Target, ribonuclease VapC from bacteria: MRVLIDTNIWLDIVLGREEFYDPAFAVLCECIDGDEEMCVAATTLKDVFYIVERLQGAEAAYGAVERMLELARVVAVDDLVCRRALDLERPDYEDGIIAAAAEADAVDLIVTRDEDAFAEAAARRLTPVQLMVECGWEVAAI

Starting binder, a minibinder: MSDMRIRAEFITPDVLDVEVVSDDPFDAYAVLRALSQQGWRARAYMSRLEDGTYLFELIRRRR

Predicted structure:
Amino acid sequence: MRVLIDTNIWLDIVLGREEFYDPAFAVLCECIDGDEEMCVAATTLKDVFYIVERLQGAEAAYGAVERMLELARVVAVDDLVCRRALDLERPDYEDGIIAAAAEADAVDLIVTRDEDAFAEAAARRLTPVQLMVECGWEVAAI
Amino acid sequence: MSDMRIRAEFITPDVLDVEVVSDDPFDAYAVLRALSQQGWRARAYMSRLEDGTYLFELIRRRR
């Protein structure tokens, strides 16, 4: 199964966002354990770099991108994707690009915390918590 | 560069407990991926963000 991991999920892990960290960690573990193909949008890499660079410096930002590329395959953002994203008016163009890139790559599932972000996407959309419930797993704190 | 420690213990020949300690959660993913490629399947995983501890309980995949 091809699973696109949205920008916020990567940030939850990279930045250790306490409220959201445990479900995000578990989702990537499920993908690895199930031998799922994790995907990342090319624009997500840029966004993660930008945010991490501002908060933790350039070395940390390059490290984050490198580690993301070790886990995930990049889905392309090309001319057709950018044009298709204009047809996906909601909620904004950035989400439209991710939805169009997922469509072009035949991604099966988008994992995001924002259920509204990909409302017009062809792929299924689940939050980390919804995916864990669907798989019958609960995230355990130690 | 984070310091990573790995401890592994066979509970039975088919059940393996692995502890990863690292300040980088991607180290835990790399360990899990390597174990999965060697024929192990996780049946439980836990994390403790405050001290960077990651625990996997794994079982051997059947052929």
């Amino acid at each position: 199964m091809r699973v696109l991991i949205d920008t916020n999920i990567w940030l939850d892990i990279v930045l250790g966002r306490e409220e959201f960290y445990d479900p995000a960690f578990a989702v990537l573990c499920e993908c690895i354990d199930g031998d799922e193909e994790m995907c990342v949008a090319a624009t997500t890499l840029k966004d993660v770099f930008y945010i991490v660079e501002r908060l933790q410096g350039a070395e940390a930002a390059y490290g984050a991108v490198e580690r993301m590329l070790e886990l995930a395959r990049v889905v392309a953002v090309d001319d057709l994707v950018c044009r298709r994203a204009l047809d996906l008016e909601r909620p904004d163009y950035e989400d439209g690009i991710i939805a169009a890139a997922a469509e072009a790559d035949a991604v099966d599932l988008i994992v995001t915390r924002d259920e509204d972000a990909f409302a017009e996407a062809a792929a299924r959309r689940l939050t980390p918590v919804q995916l864990m419930v669907e798989c019958g797993w609960e995230v355990a704190a130690i | 560069m984070s310091d990573m420690r790995i401890r592994a213990e066979f509970i039975t020949p088919d059940v393996l407990d692995v502890e990863v300690v690292s300040d980088d959660p991607f180290d835990a993913y790399a360990v899990l991926r390597a174990l999965s490629q060697q024929g192990w399947r996780a049946r439980a995983y836990m994390s403790r963000l405050e001290d960077g501890t990651y625990l996997f309980e794994l079982i051997r995949r059947r052929r």

Every structure and binding outcome here is a computed prediction, and none has been tested by experiment.

## Mutant 1

Q: Do the binder edits p.Ala42Ser, p.Ser47Gly, p.Tyr54Met and p.Leu55Glu together raise, lower or preserve predicted binding?

A: They lower it, and the starting design remains the baseline. There, the binder's strand residues Ser47 and Tyr54 lie against target Phe25, Tyr54 hydrogen-bonds to target Tyr21, and the Ala42 backbone bonds to target Asp33. Leu55 has no steady partner. The mutant yields no reliable complex, so the cause is unclear.

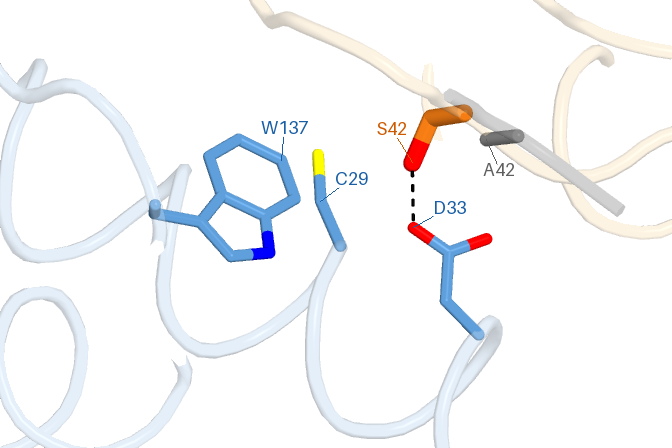
The p.Ala42Ser edit near target Cys29, Asp33 and Trp137, with the old side chain gray, the new one orange and target residues blue. Dashes in these pictures mark polar contacts in a single prediction; the discussion ignores those that don't recur across predictions.

## Mutant 2

Q: How would you rate p.Phe26Tyr, p.Tyr29Val, p.Ala42Tyr and p.Tyr54Met as a set?

A: Harmful to predicted binding, most likely. On the binder's helix, Phe26 nestles among target Trp10, Ile13, Val14, Arg67, Met68 and Leu71, while Tyr29 covers target Ile13, Phe25, Leu28, Cys29, Ile32 and Leu71. A hydroxyl or a short valine might fit this oily surface poorly, but the mutant's placement is uncertain and no single edit can be blamed.

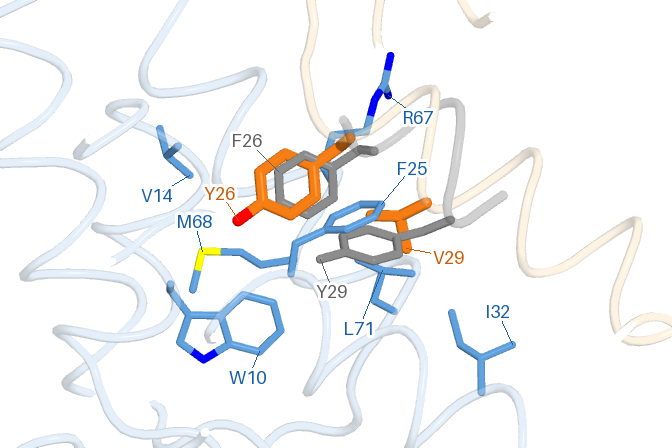
The p.Phe26Tyr and p.Tyr29Val edits with target Trp10, Val14, Phe25, Ile32, Arg67, Met68 and Leu71.

## Mutant 3

Q: Is p.Tyr54Pro neutral as far as binding goes?

A: No, it is predicted to be detrimental, with no dependable docking. The ring that meets target Tyr21 and Phe25 is gone. Proline also lacks a backbone NH, so the damage may be to the binder's strand itself.

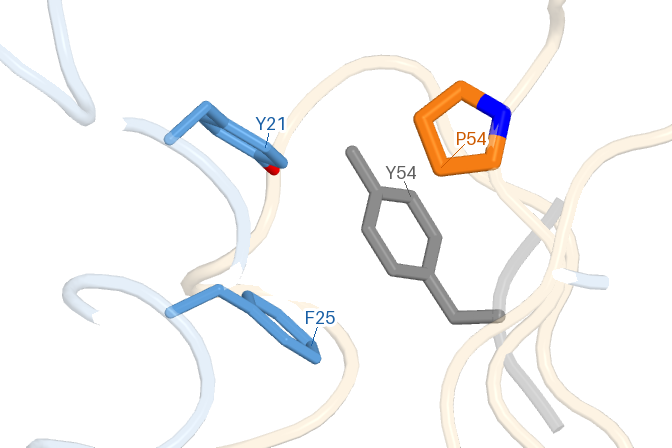
The p.Tyr54Pro variant laid onto the earlier design's pose, beside target Tyr21 and Phe25.

## Mutant 4

Q: Does p.Leu55Phe raise, lower or preserve predicted binding?

A: It preserves it, and the baseline stands. Leu55 has no lasting target contact, and the larger ring only grazes target Ile142. Binder Tyr29 loses its hydrogen bond to the target's Phe25 backbone, apparently at little cost.

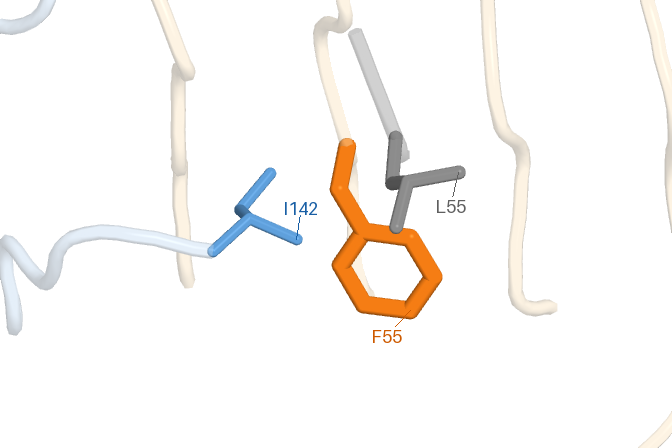
The p.Leu55Phe edit with target Ile142.

## Mutant 5

Q: How does p.Arg33Met rate as a change to binding?

A: Most likely harmful, by prediction. From the binder's helix, Arg33 leans on target Ile32 and hydrogen-bonds to the backbone of target Glu70. Methionine offers a long chain but no hydrogen-bond donor, which may explain why no convincing complex emerges.

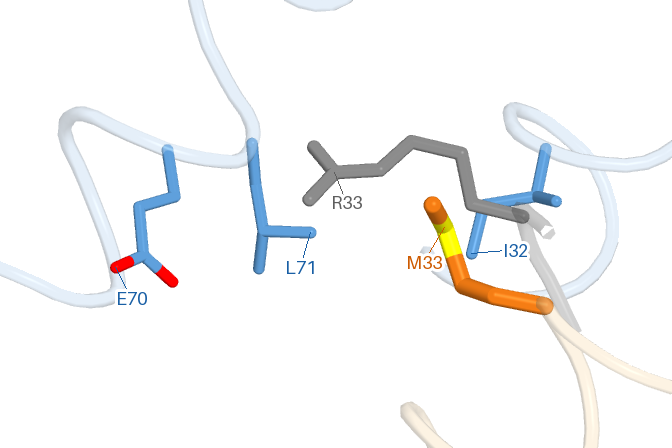
The p.Arg33Met edit with target Ile32, Glu70 and Leu71.

## Mutant 6

Q: Is the combination of p.Tyr29His, p.Leu32Tyr, p.Ala42Pro and p.Arg61Lys neutral for binding?

A: No, the prediction is detrimental. Binder Tyr29 and Leu32 both cover target Cys29 and Ile32, while Ala42 and loop residue Arg61 hydrogen-bond to target Asp33. Added polarity on the helix or proline in the strand could each hurt, but without a trustworthy model we cannot separate them.

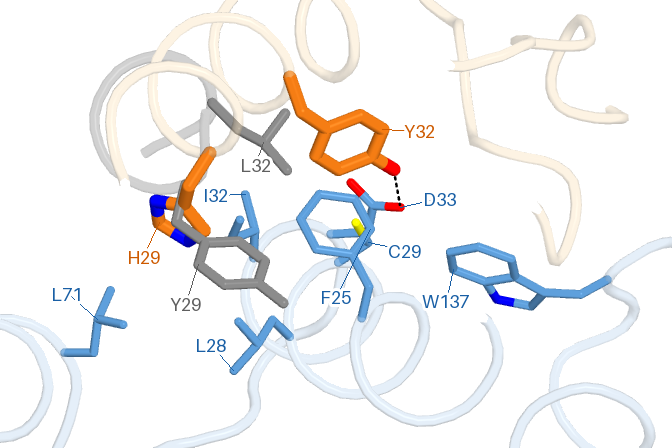
The p.Tyr29His and p.Leu32Tyr edits with target Phe25, Leu28, Cys29, Ile32, Asp33, Leu71 and Trp137.

## Mutant 7

Q: Would p.Leu32Phe raise, lower or preserve modelled binding?

A: It lowers it, leaving no reliable binding mode. Binder Leu32 sits against Cys29 and Ile32 on a target helix. Phenylalanine is also hydrophobic, so the likely trouble is shape: a broad, rigid ring may not fit between the helices.

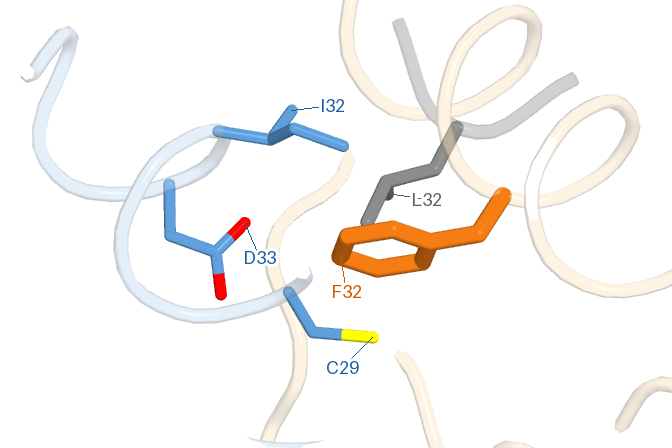
The p.Leu32Phe edit with target Cys29, Ile32 and Asp33.

## Mutant 8

Q: What rating do p.Tyr29Lys, p.Ala42Met, p.Tyr45Lys and p.Leu55Met earn together?

A: Harmful to computed binding, most likely. Binder Tyr29 lies on hydrophobic target residues, and strand residue Tyr45 touches target Cys29 and Trp137 while hydrogen-bonding to Glu30. Burying lysine charges there could be costly, though the mutant cannot be placed with confidence and the methionines may also matter.

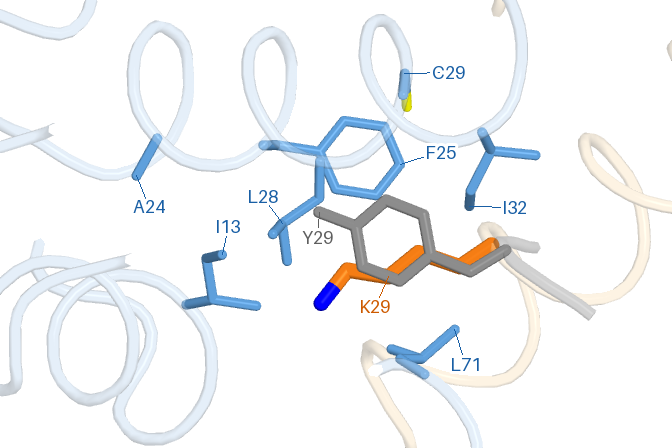
The p.Tyr29Lys edit with target Ile13, Ala24, Phe25, Leu28, Cys29, Ile32 and Leu71.

## Mutant 9

Q: Is p.Ser47Asn a neutral change for binding?

A: Yes, it is predicted to be neutral, and is not kept. Serine rests on target Phe25, whereas asparagine rests on target Tyr21 and hydrogen-bonds to target Asp22. The exchange looks roughly even.

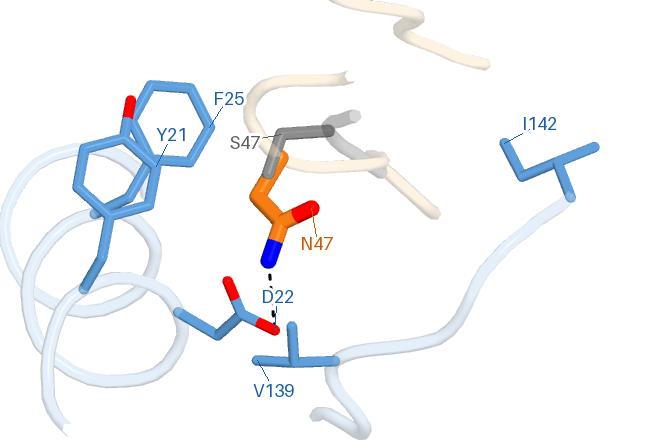
The p.Ser47Asn edit with target Tyr21, Asp22, Phe25, Val139 and Ile142.

## Mutant 10

Q: Do p.Arg33Lys, p.Ala42Asn, p.Ala44Val and p.Tyr45His jointly raise, lower or preserve predicted binding?

A: They preserve it, so the baseline is unchanged. Binder Lys33 retains arginine's contacts with target Ile32 and the Glu70 backbone, supporting the idea that a donor matters here. Asn42 keeps the backbone bond to target Asp33 and adds packing, while Val44, like alanine, only brushes target Trp137. His45 leaves target Cys29, Glu30 and Trp137 for Met132 and Glu138.

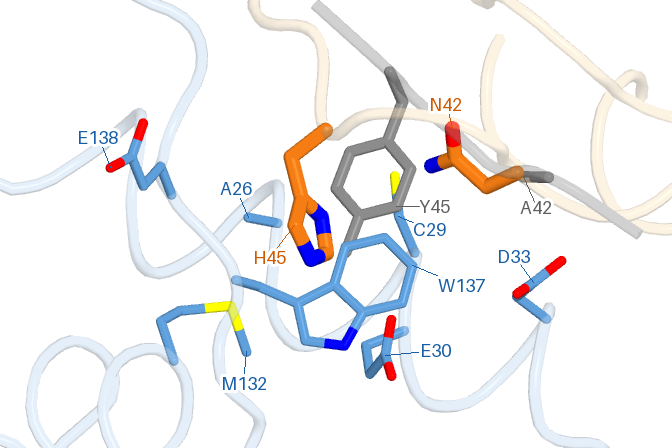
The p.Tyr45His and p.Ala42Asn edits with target Ala26, Cys29, Glu30, Asp33, Met132, Trp137 and Glu138.

## Mutant 11

Q: How would you rate p.Arg48Glu?

A: Neutral for predicted binding, most likely, and it is set aside. Either side chain at this strand position merely skims target Ile142, so reversing the charge probably has little to disturb.

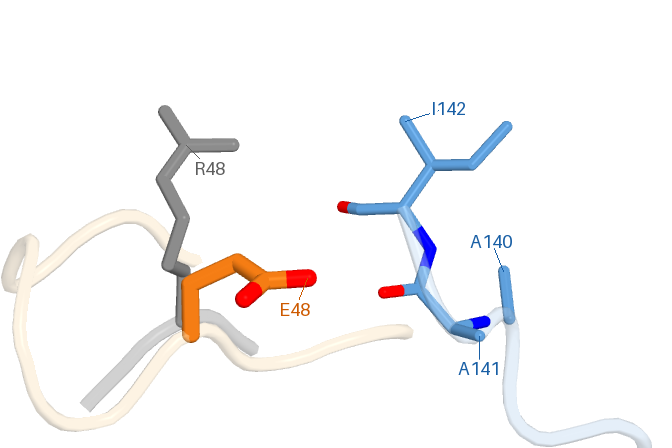
The p.Arg48Glu edit with target Ala140, Ala141 and Ile142.

## Mutant 12

Q: Is p.Tyr29Leu neutral as far as binding goes?

A: No, it brings a large predicted benefit and becomes the baseline. Leucine keeps the packing on target Phe25, Leu28, Cys29 and Ile32, giving up Ile13, Leu71 and the hydrogen bond to the Phe25 backbone. Binder Phe26 gains a backbone hydrogen bond to target Arg67, and binder Tyr45 meets target Phe25 as Ala28 and Ser47 leave it. A compact hydrophobe may let the helix seat better. Smaller size need not suffice, since valine appears in a losing combination.

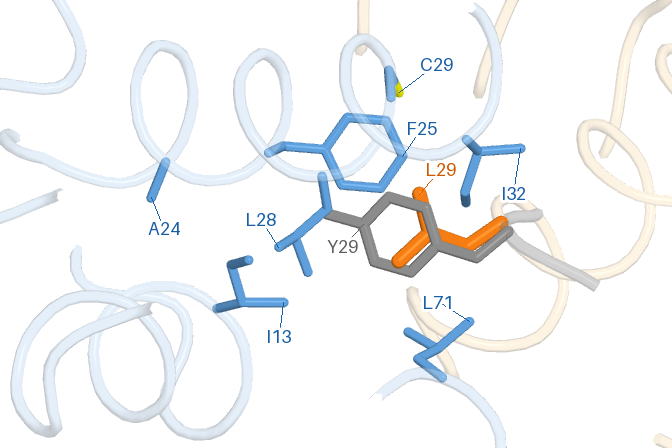
The p.Tyr29Leu edit with target Ile13, Ala24, Phe25, Leu28, Cys29, Ile32 and Leu71.

## Mutant 13

Q: Does p.Tyr45Leu raise, lower or preserve predicted binding?

A: It preserves it, and is not adopted here. In this baseline, Tyr45 covers target Phe25 and Ala26 and hydrogen-bonds to the target's Asp22 backbone. Leucine keeps that packing and trades the bond for contact with target Trp137, while binder Phe56 leaves target Phe25. Gains and losses seem to cancel.

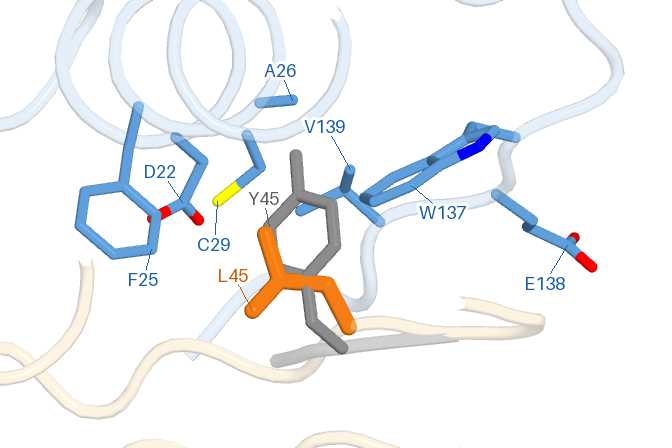
The p.Tyr45Leu edit with target Asp22, Phe25, Ala26, Cys29, Trp137, Glu138 and Val139.

## Mutant 14

Q: How does p.Arg41Glu rate as a change to binding?

A: Most likely neutral, by prediction, and the baseline holds. Strand residue Arg41 hardly reaches target Asp33, and glutamate puts a like charge close to it. We might expect repulsion, and the contacts do not explain why no penalty shows.

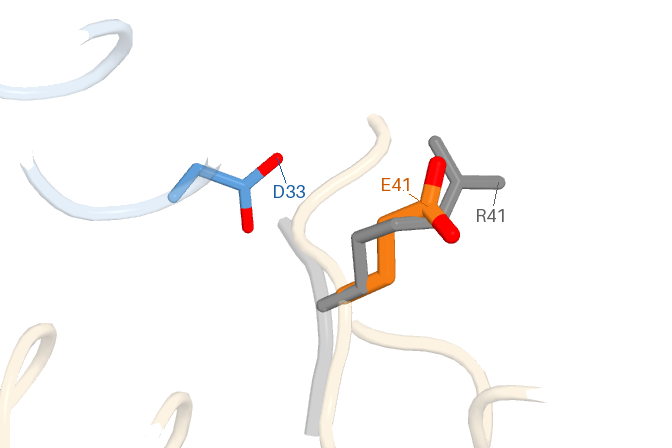
The p.Arg41Glu edit with target Asp33.

## Mutant 15

Q: Is p.Ser47Pro neutral for binding?

A: Yes, it is neutral in the prediction, and is not carried forward. Ser47 now hydrogen-bonds to target Asp22, and proline replaces that bond with packing on target Asp22 and Val139. Binder Arg48 takes over from Leu49 against target Tyr21. This strand position seems more forgiving of proline than position 54.

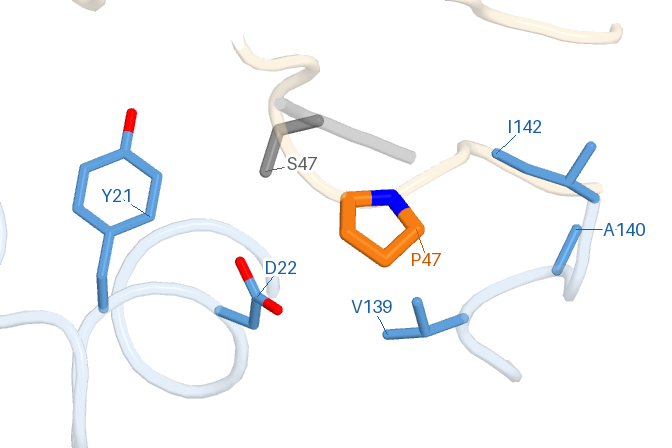
The p.Ser47Pro edit with target Tyr21, Asp22, Val139, Ala140 and Ile142.

## Mutant 16

Q: Do p.Leu32Arg, p.Ala42Leu, p.Leu49Arg and p.Arg61Phe together raise, lower or preserve modelled binding?

A: They lower it sharply. Binder Arg32 forms a salt bridge with target Asp33 but abandons target Cys29 and Ile32. In the binder's loops, Arg49 loses leucine's hold on target Gly16, Glu18 and Tyr21, and Phe61 loses arginine's hydrogen bond and salt bridge to target Asp33. Leu42 keeps its backbone bond and adds packing on target Cys29 and Trp137. The losses plausibly outweigh the gains, though no edit is isolated.

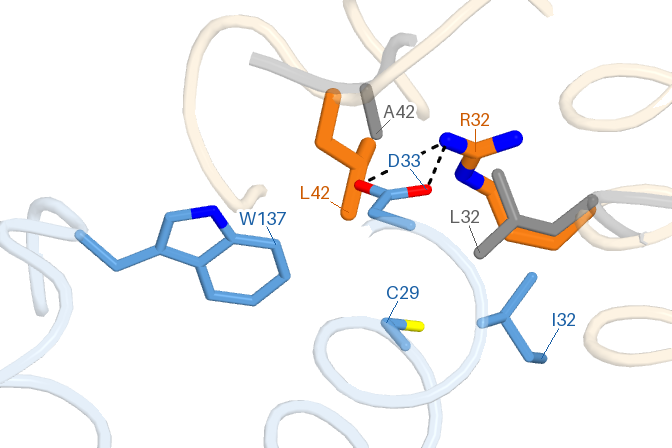
The p.Ala42Leu and p.Leu32Arg edits with target Cys29, Ile32, Asp33 and Trp137.

## Mutant 17

Q: What rating does p.Phe26Asn earn?

A: Very harmful to predicted binding, most likely. Asparagine still touches target Arg67 and Leu71, and hydrogen-bonds to target Glu70 and the Arg67 backbone, but it loses target Trp10, Ile13 and Val14. Binder Asp27 also loses its salt bridge to target Arg67, and binder Arg33 its bond to the Glu70 backbone. Polar contacts appear a poor substitute for a ring filling this hydrophobic pocket.

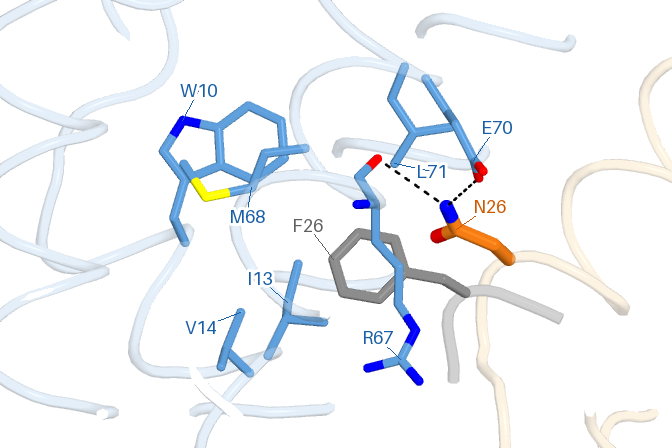
The p.Phe26Asn edit with target Trp10, Ile13, Val14, Arg67, Met68, Glu70 and Leu71.

## Mutant 18

Q: Is the set p.Ala42Leu, p.Met46Glu, p.Ser47Thr and p.Tyr54Ser neutral for binding?

A: No, it is predicted to be beneficial, and all four edits join the baseline. Binder Leu42 keeps the backbone bond to target Asp33 and packs against it and Trp137. Thr47 retains the hydrogen bond to target Asp22 and adds contact with Phe25, while Glu46 meets target Ala140 as methionine does. The salt bridge to target Asp33 passes from binder Arg61 to Arg41.

Ser54 loses the bond to target Tyr21 and scarcely reaches Phe25, so tyrosine is dispensable in this setting, and proline's trouble may well lie in the backbone. Added packing could explain the gain, but the credit stays shared.

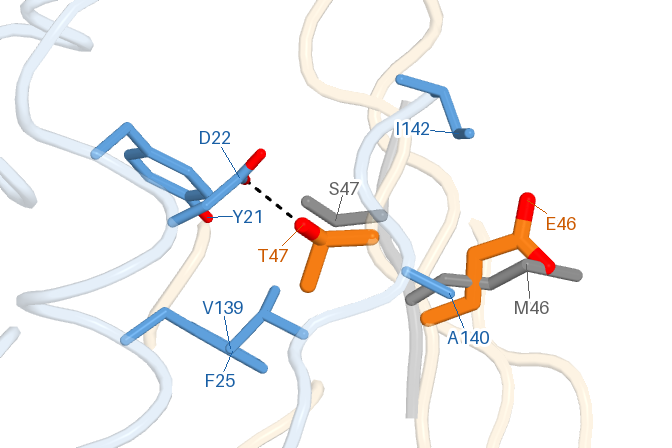
The p.Ser47Thr and p.Met46Glu edits with target Tyr21, Asp22, Phe25, Val139, Ala140 and Ile142.

## Mutant 19

Q: On this baseline, does p.Tyr45Leu raise, lower or preserve predicted binding?

A: It raises it, and is kept. Leucine holds tyrosine's contacts with target Phe25, Ala26 and Trp137, and exchanges Val139 for Cys29. Binder Phe26 trades target Ile13 for Met68, Ser54 settles against target Phe25, and Arg61 regains its salt bridge to target Asp33. The same edit is neutral in mutant 13, where it costs a hydrogen bond. Here tyrosine has none to lose, which may explain the difference.

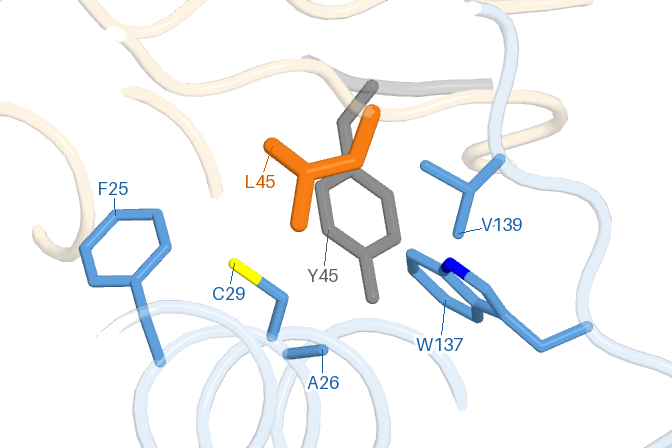
The p.Tyr45Leu edit with target Phe25, Ala26, Cys29, Trp137 and Val139.

## What the predictions favor

Mutant 19 is the best design overall, with a confidently modelled interface and far better predicted binding than the start. It carries p.Tyr29Leu, p.Ala42Leu, p.Tyr45Leu, p.Met46Glu, p.Ser47Thr and p.Tyr54Ser.

Final binder: MSDMRIRAEFITPDVLDVEVVSDDPFDALAVLRALSQQGWRLRALETRLEDGTSLFELIRRRR

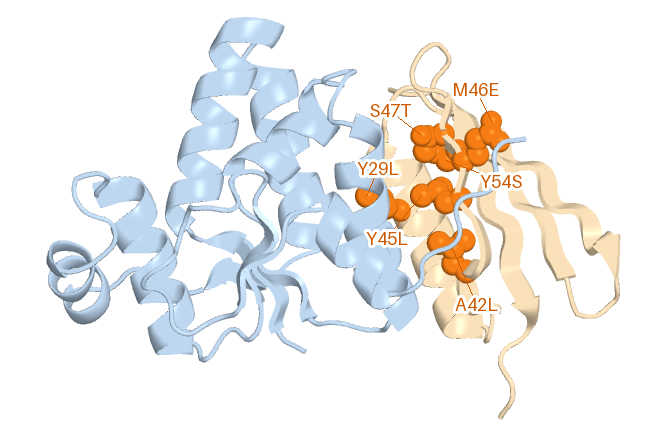
The final complex, with the target pale blue, the binder pale orange and side chains that differ from the start as orange spheres.

The predictions favor well-fitted hydrophobic side chains on the binder's helix: phenylalanine at 26 for the target pocket around Trp10, Val14, Met68 and Leu71, and leucines at 29 and 32 against target Cys29 and Ile32. On the strand, leucine at 45 suits target Phe25, Ala26, Cys29 and Trp137, though its advantage depends on the surrounding sequence. Leu42 and Thr47 are favored only as part of a group.

Around this core, the modelled interface keeps binder Asp24 and Asp27 paired with target Arg67, a long hydrogen-bond donor at 33 for the target's Glu70 backbone, Arg61 at target Asp33, and Leu49 against target Gly16, Glu18 and Tyr21. Binder positions 41, 47, 48 and 55 tolerate the single edits tried.

The predictions argue against asparagine at 26, an aromatic ring at 32, methionine at 33 and proline at 54, and more broadly against giving up the core's hydrophobic packing for a new hydrogen bond or salt bridge.